# Reading the interface between a minibinder and an algal RCK domain

Target sequence: LPGNSSRYAKDLLLAVRVLPSSSVVKKKLKDSGLLQQNGFDVTAIYRNGQLIKISDPSIVLDGGDILYVSGELDVVEFVGEEYGL

Starting binder sequence: DLRKLYESPIYQKFAKLVKENEGKSDEEIAEIVKKFLEKHFGKHPALVELLYEHFLKSEGNYENSGLDIAHAHQMLEEQQ

Structure prediction before any mutation:
């Protein structure tokens, strides 16, 4: 496939860290605003050495969580900047 | 910048692995990739499954799959 274009490939699986200063800390995932971002599909959370698949969006986010997100690099980076990830 | 991911040892090992097996069936390559993931991420079986599912969805885009793998590996190293 020519280059790393979203036209020719599926989304990447990217990991982003929830910074302690993030607006999402202590919010439920469903209340964080993240689930409403197009192209930013949170698939799992890595916490305390465990990978937690998302089955209940009421899980509360903590600083230091790593979110595994499916999306295009530039979209995930943009959303990450907006939410302190 | 993806440059660090392309330069990582695990990306290079993955790229070499898929190149060495390029003449094999899709099913054979998938099994080889599954074993690669188990080797490098075996303490985290849910992550192995997540990366494998994403590999299958990439439909032969081994460059993107290698980036997924390298990025996940980098994040585990940073967690220690």
């Amino acid at each position: 496939l020519p280059g790393n274009s979203s036209r020719y490939a599926k989304d990447l699986l990217l990991a982003v860290r929830v910074l302690p200063s993030s607006s999402v800390v202590k919010k439920k995932l469903k209340d964080s605003g993240l689930l409403q971002q197009n192209g930013f599909d949170v698939t799992a959370i890595y916490r305390n050495g465990q990978l937690i698949k998302i089955s209940d969006p009421s899980i509360v986010l903590d600083g230091g969580d790593i979110l595994y997100v499916s999306g295009e690099l530039d979209v995930v980076e943009f959303v990450g900047e907006e939410y302190g990830l | 910048d993806l440059r660090k991911l392309y330069e990582s040892p695990i990306y290079q090992k993955f790229a070499k692995l898929v190149k060495e097996n390029e003449g094999k069936s899709d099913e054979e390559i998938a099994e080889i990739v599954k074993k690669f993931l188990e080797k490098h991420f075996g303490k985290h079986p849910a992550l192995v499954e997540l990366l494998y599912e994403h590999f299958l969805k990439s439909e032969g885009n081994y460059e993107n799959s290698g980036l997924d793998i390298a990025h996940a590996h980098q994040m585990l190293e940073e967690q220690q």

The target is the RCK C-terminal domain of sodium/sulfate cotransporter 1 from Chlamydomonas reinhardtii. The site lies mostly on its strands, where Leu12, Leu13, Leu14, Ala15, Tyr46, Leu51, Ile66 and Tyr68 form a largely hydrophobic surface. The 80-residue minibinder covers it mainly with helices 4 and 5.

All structures and binding effects here are computed rather than measured, and may be mistaken. Each design makes one replacement in the current lead, meaning the best design so far.

## The central strand and its flanks

The first design is Asp68Tyr, in helix 5. Binder Asp68 rests against target Leu12 and Leu13 and hydrogen-bonds to the Leu13 backbone. The predicted verdict is that the replacement destabilizes binding, so the starting design remains the lead. The variant cannot be placed reliably on the target. Plausibly, a bulky ring cannot reproduce the hydrogen bond that a short carboxylate makes to the strand.

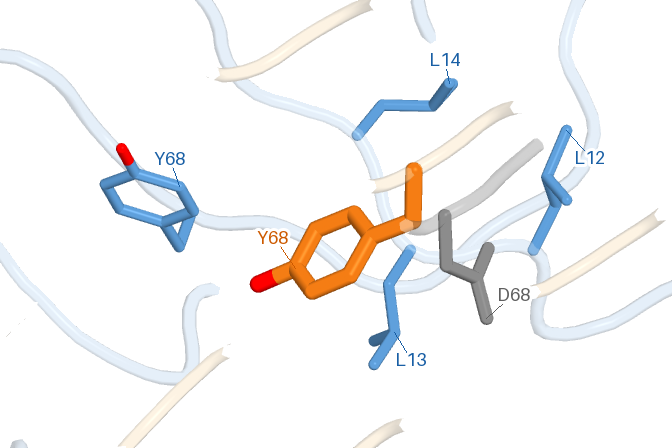
Binder Asp68Tyr beside target Leu12, Leu13, Leu14 and Tyr68, with the old side chain gray, the new one orange and target residues blue. These views use one predicted model apiece and draw its polar contacts as dashes; the text follows the consensus of the predictions, so the two can differ.

Ala46Leu enlarges a helix 4 residue that touches target Leu51. Set against the current lead, its predicted affinity comes out slightly ahead, and the replacement is carried forward. Leucine meets the same target residue, so the small gain probably comes from burying a little more nonpolar surface.

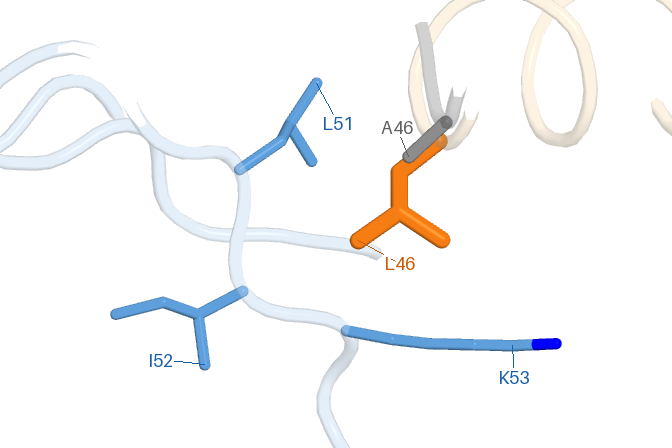
Ala46Leu with target Leu51, Ile52 and Lys53.

Asn64Tyr changes a helix 5 residue lying against target Lys10 and Leu12. Relative to the current lead, it strengthens the modelled association, and the lead becomes Ala46Leu + Asn64Tyr. Tyrosine keeps those neighbors and adds target Asp11, while binder Met75 gains target Tyr46 and Tyr68. A salt bridge from binder Glu53 to target Lys53 is lost. The broad ring likely covers this junction of loop and strand better than a small amide does.

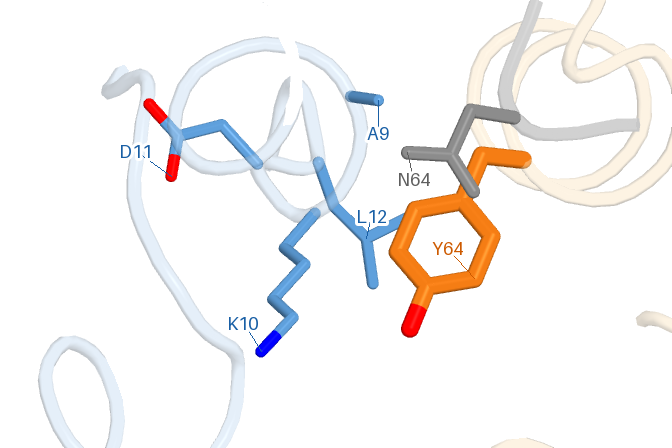
Asn64Tyr with target Ala9, Lys10, Asp11 and Leu12.

## Helices 4 and 5 across the sheet

Leu50Phe puts a ring on helix 4, where the lead's leucine touches target Leu51. With this replacement, the predicted interaction is severely undermined, and Leu50 stays. No dependable bound arrangement emerges. One reading is that the space between helix and sheet cannot take a rigid aromatic group here.

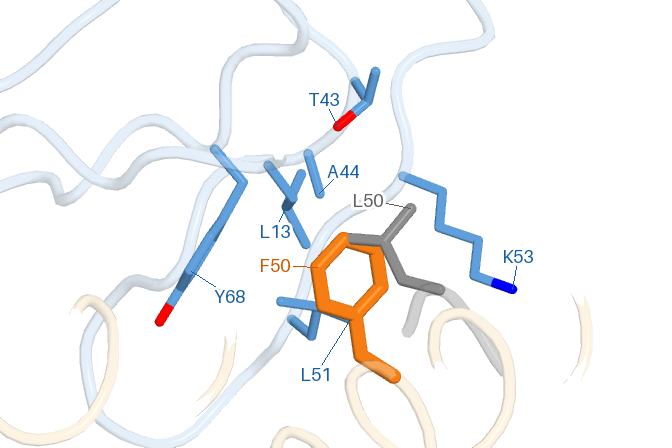
Leu50Phe with target Leu13, Thr43, Ala44, Leu51, Lys53 and Tyr68.

Leu46Glu places a charge at another position touching target Leu51. Once it is introduced, the design is expected to be a far weaker binder, and it is set aside. Its placement is too uncertain to show new contacts. This particular lead may depend on the nonpolar contact at position 46 to keep helix 4 seated.

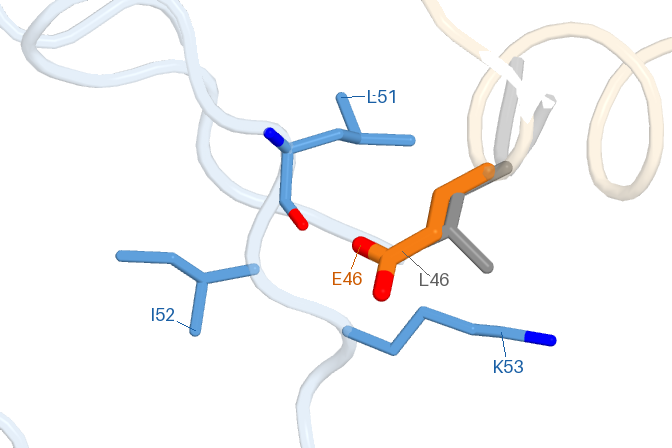
Leu46Glu with target Leu51, Ile52 and Lys53.

His71Phe exchanges one ring for another in helix 5. The histidine lies against target Leu14 and Ala15 and hydrogen-bonds to the Ala15 backbone. The computed verdict is strongly destabilizing, so the lead is unchanged. Phenylalanine touches the same residues but has no polar atom for the hydrogen bond, which is the likely cost. Binder Leu67 also leaves target Leu12, among other shifts.

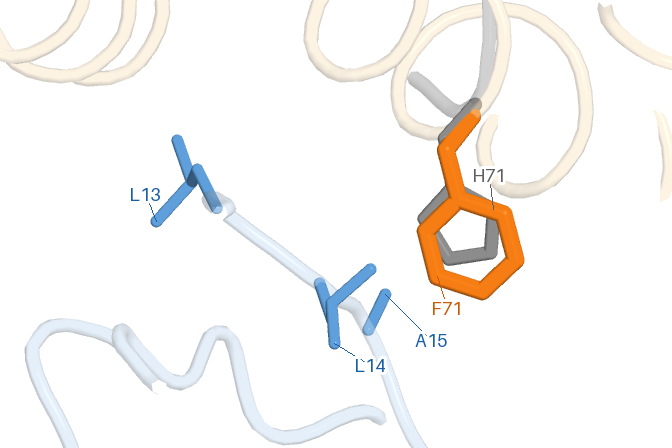
His71Phe with target Leu13, Leu14 and Ala15.

His54Tyr alters a helix 4 histidine that contacts target Asp11, Leu12 and Leu13 and hydrogen-bonds to target Ser70. Its predicted affinity comes out far behind the current lead's, and His54 is kept. The modelled complex is unreliable, so the reason is a guess: tyrosine can hydrogen-bond, but its hydroxyl sits farther out than histidine's nitrogens and may overshoot the serine.

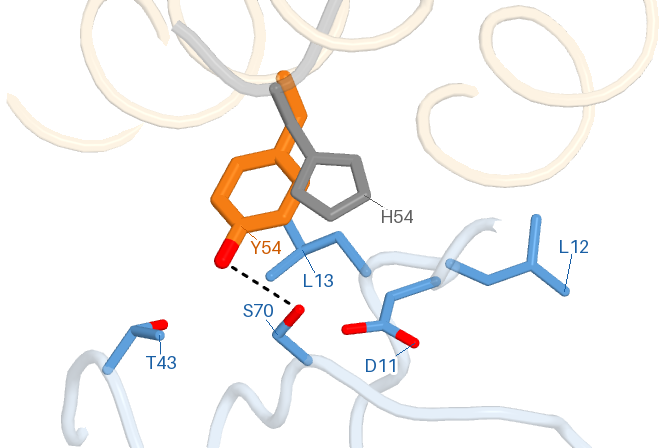
His54Tyr with target Asp11, Leu12, Leu13, Thr43 and Ser70.

Leu50Tyr returns to the binder leucine beside target Leu51. Relative to the current lead, it greatly weakens the predicted association and is dropped. Again there is no trustworthy bound structure. Since phenylalanine fares similarly, the ring's bulk is a likelier cause than the hydroxyl.

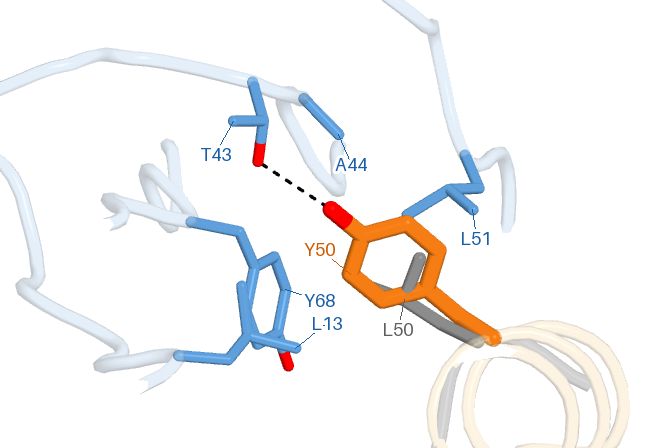
Leu50Tyr, with the old binder laid onto the new pose, beside target Leu13, Thr43, Ala44, Leu51 and Tyr68.

Glu49Asp shortens a helix 4 side chain that forms a salt bridge with target Lys53. The predicted interaction is essentially undisturbed, and the lead keeps Glu49. Aspartate makes no lasting contact with the target, but binder Glu53 now pairs with that lysine. The neighboring acid may simply stand in for the lost one.

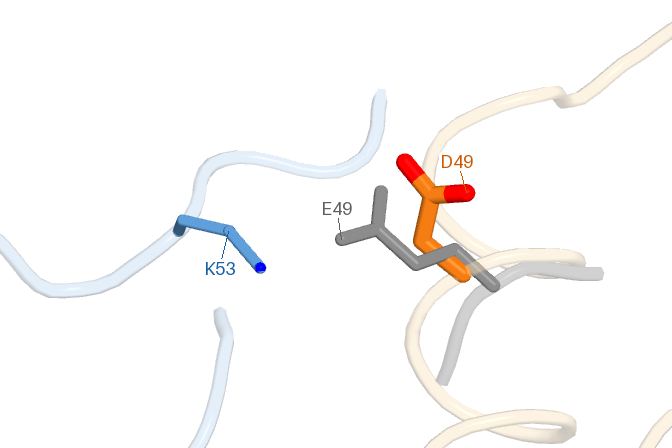
Glu49Asp with target Lys53.

His71Asn puts a small amide in place of the ring that touches target Leu14 and Ala15 and bonds to the Ala15 backbone. Once it is introduced, the design becomes a weaker binder in the prediction, and His71 stays. Asparagine preserves the hydrogen bond and the Leu14 contact but no longer nestles against Ala15, and binder Met75 loses target Tyr46 and Tyr68. Taken with the larger loss for phenylalanine, this suggests that histidine supplies both a polar bond and a useful shape.

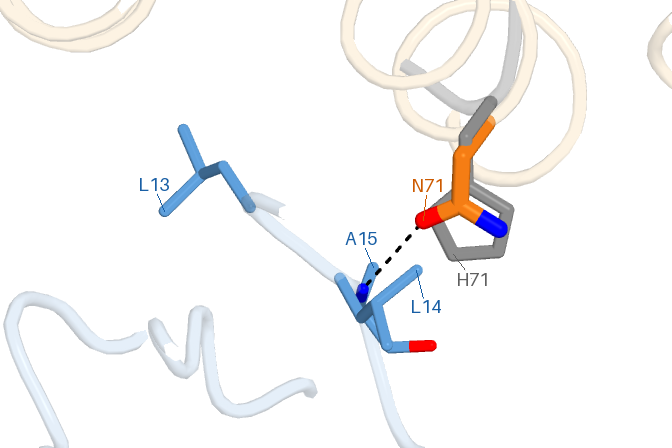
His71Asn with target Leu13, Leu14 and Ala15.

Leu50Ile keeps the size of the side chain next to target Leu51 but moves its branch point. The predicted verdict is destabilizing, though less so than for the rings, and the lead stands. Isoleucine reaches target Leu13, Thr43 and Tyr68 instead, while binder His54 and His71 lose their packing against target Leu12 and Ala15, respectively. Branching close to the backbone may shift how the whole binder sits.

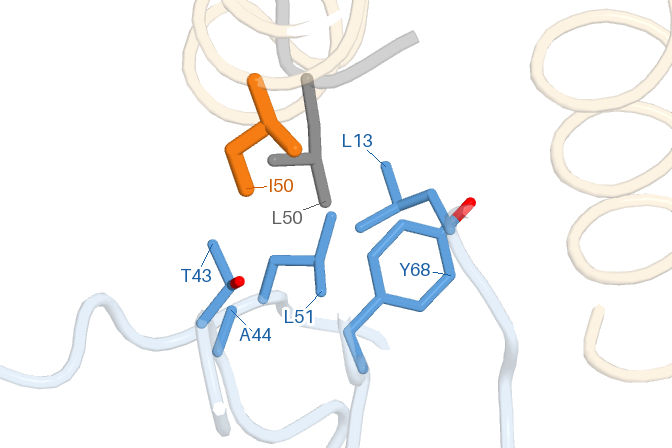
Leu50Ile with target Leu13, Thr43, Ala44, Leu51 and Tyr68.

## Helix 1 and the target's tyrosine patch

Leu2Phe enlarges the helix 1 residue that touches target Leu73. Its computed affinity comes out behind the current lead's, so it is not adopted. The ring adds target Leu12 and Leu14, but binder Met75 loses target Ala15 and Ile66, and binder His54 loses target Asp11. A richer local contact seems to come at the expense of the fit elsewhere.

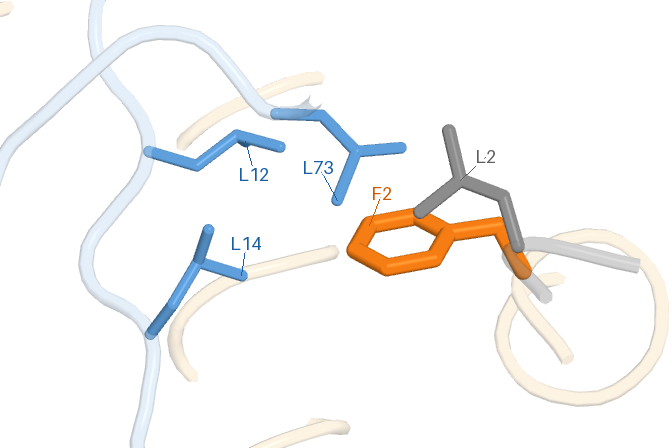
Leu2Phe with target Leu12, Leu14 and Leu73.

Leu47Phe enlarges a helix 4 residue that touches target Tyr68. Relative to the current lead, it greatly strengthens the predicted association, and the lead becomes Ala46Leu + Leu47Phe + Asn64Tyr. Phenylalanine spans target Tyr46, Leu51 and Tyr68. Binder Glu53 regains its salt bridge to target Lys53, although binder Met75 loses target Ala15. The ring probably fills a hydrophobic, tyrosine-lined space that leucine only partly occupies.

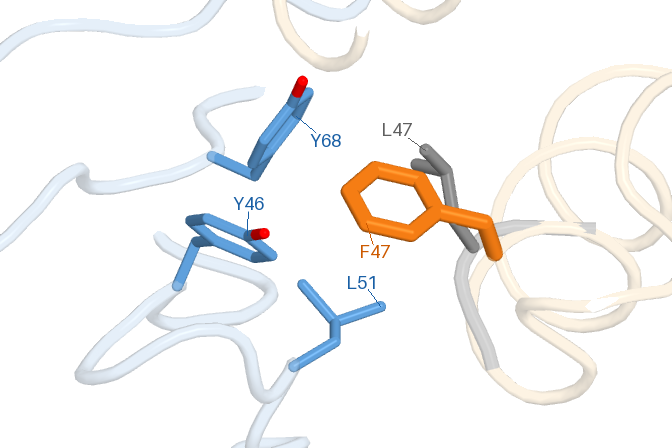
Leu47Phe with target Tyr46, Leu51 and Tyr68.

## The rim of the site

Tyr64Ser removes the binder ring that now lies against target Lys10 and Leu12. The modelled interaction is undermined, and Tyr64 is retained. Serine only grazes target Asp11 and Leu12, and new hydrogen bonds from binder Asn61 and Glu63 apparently do not compensate. With both asparagine and serine trailing tyrosine, surface coverage seems to be what matters here.

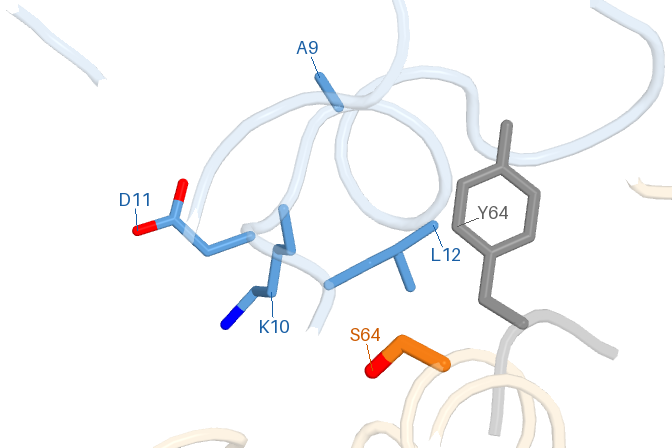
Tyr64Ser with target Ala9, Lys10, Asp11 and Leu12.

Gln79Glu adds a charge near the end of helix 5, where glutamine touches target Tyr46 and Ile66. Once it is introduced, the binder is predicted to be neither appreciably tighter nor weaker, and Gln79 stays. Glutamate keeps those contacts and adds a salt bridge to target Arg17. Such a pair may gain little more than it costs to draw its charges away from water.

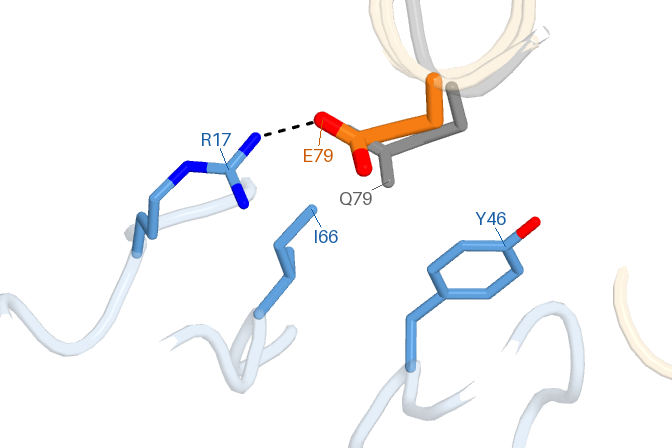
Gln79Glu with target Arg17, Tyr46 and Ile66.

Leu46Glu is now made in the lead carrying Phe47, where binder Leu46 still touches target Leu51. The predicted verdict is roughly neutral, and the lead keeps leucine. Glutamate maintains the Leu51 contact, presumably through its methylene groups. The same replacement is very costly in the earlier lead, which differs only at position 47, so Phe47 may secure helix 4 well enough to make its neighbor less important.

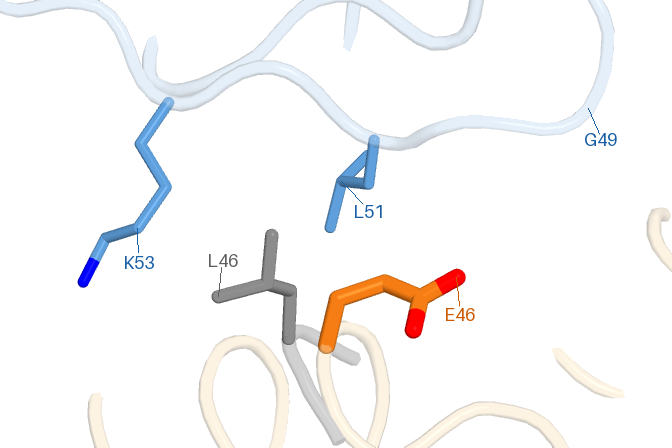
Leu46Glu with target Gly49, Leu51 and Lys53.

## The whole interface

The best design overall is Ala46Leu + Leu47Phe + Asn64Tyr. It is predicted to bind far better than the starting design, and its interface is modelled with confidence.

Final binder sequence: DLRKLYESPIYQKFAKLVKENEGKSDEEIAEIVKKFLEKHFGKHPLFVELLYEHFLKSEGNYEYSGLDIAHAHQMLEEQQ

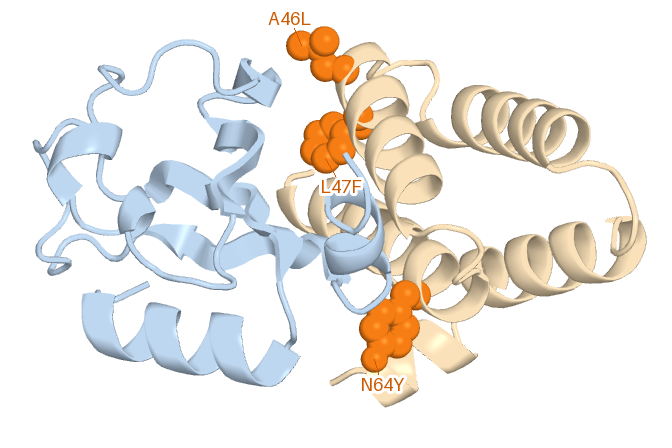
The final complex, with the target pale blue, the binder pale orange and side chains that differ from the start as orange spheres.

The predictions favor a binder that covers the target's hydrophobic sheet, with aromatic rings in particular places. Phenylalanine at binder position 47, against target Tyr46, Leu51 and Tyr68, gives the largest gain. Tyrosine at 64, over target Lys10 and Leu12, gives a clear one. Leucine at 46 helps slightly, and glutamate there is tolerated only in the design with Phe47.

They also favor keeping the compact polar groups within that surface: binder His54 bonded to target Ser70, and binder Asp68 and His71 bonded to the backbone of target Leu13 and Ala15, respectively. Binder positions 2 and 50 do best with leucine among the residues tried, while changing salt bridges at 49 or 79 makes little predicted difference. The changes to avoid are a ring or isoleucine at 50, phenylalanine at 2, tyrosine at 54 or 68, a small side chain at 64, and replacements at 71 that give up either the hydrogen bond or the ring.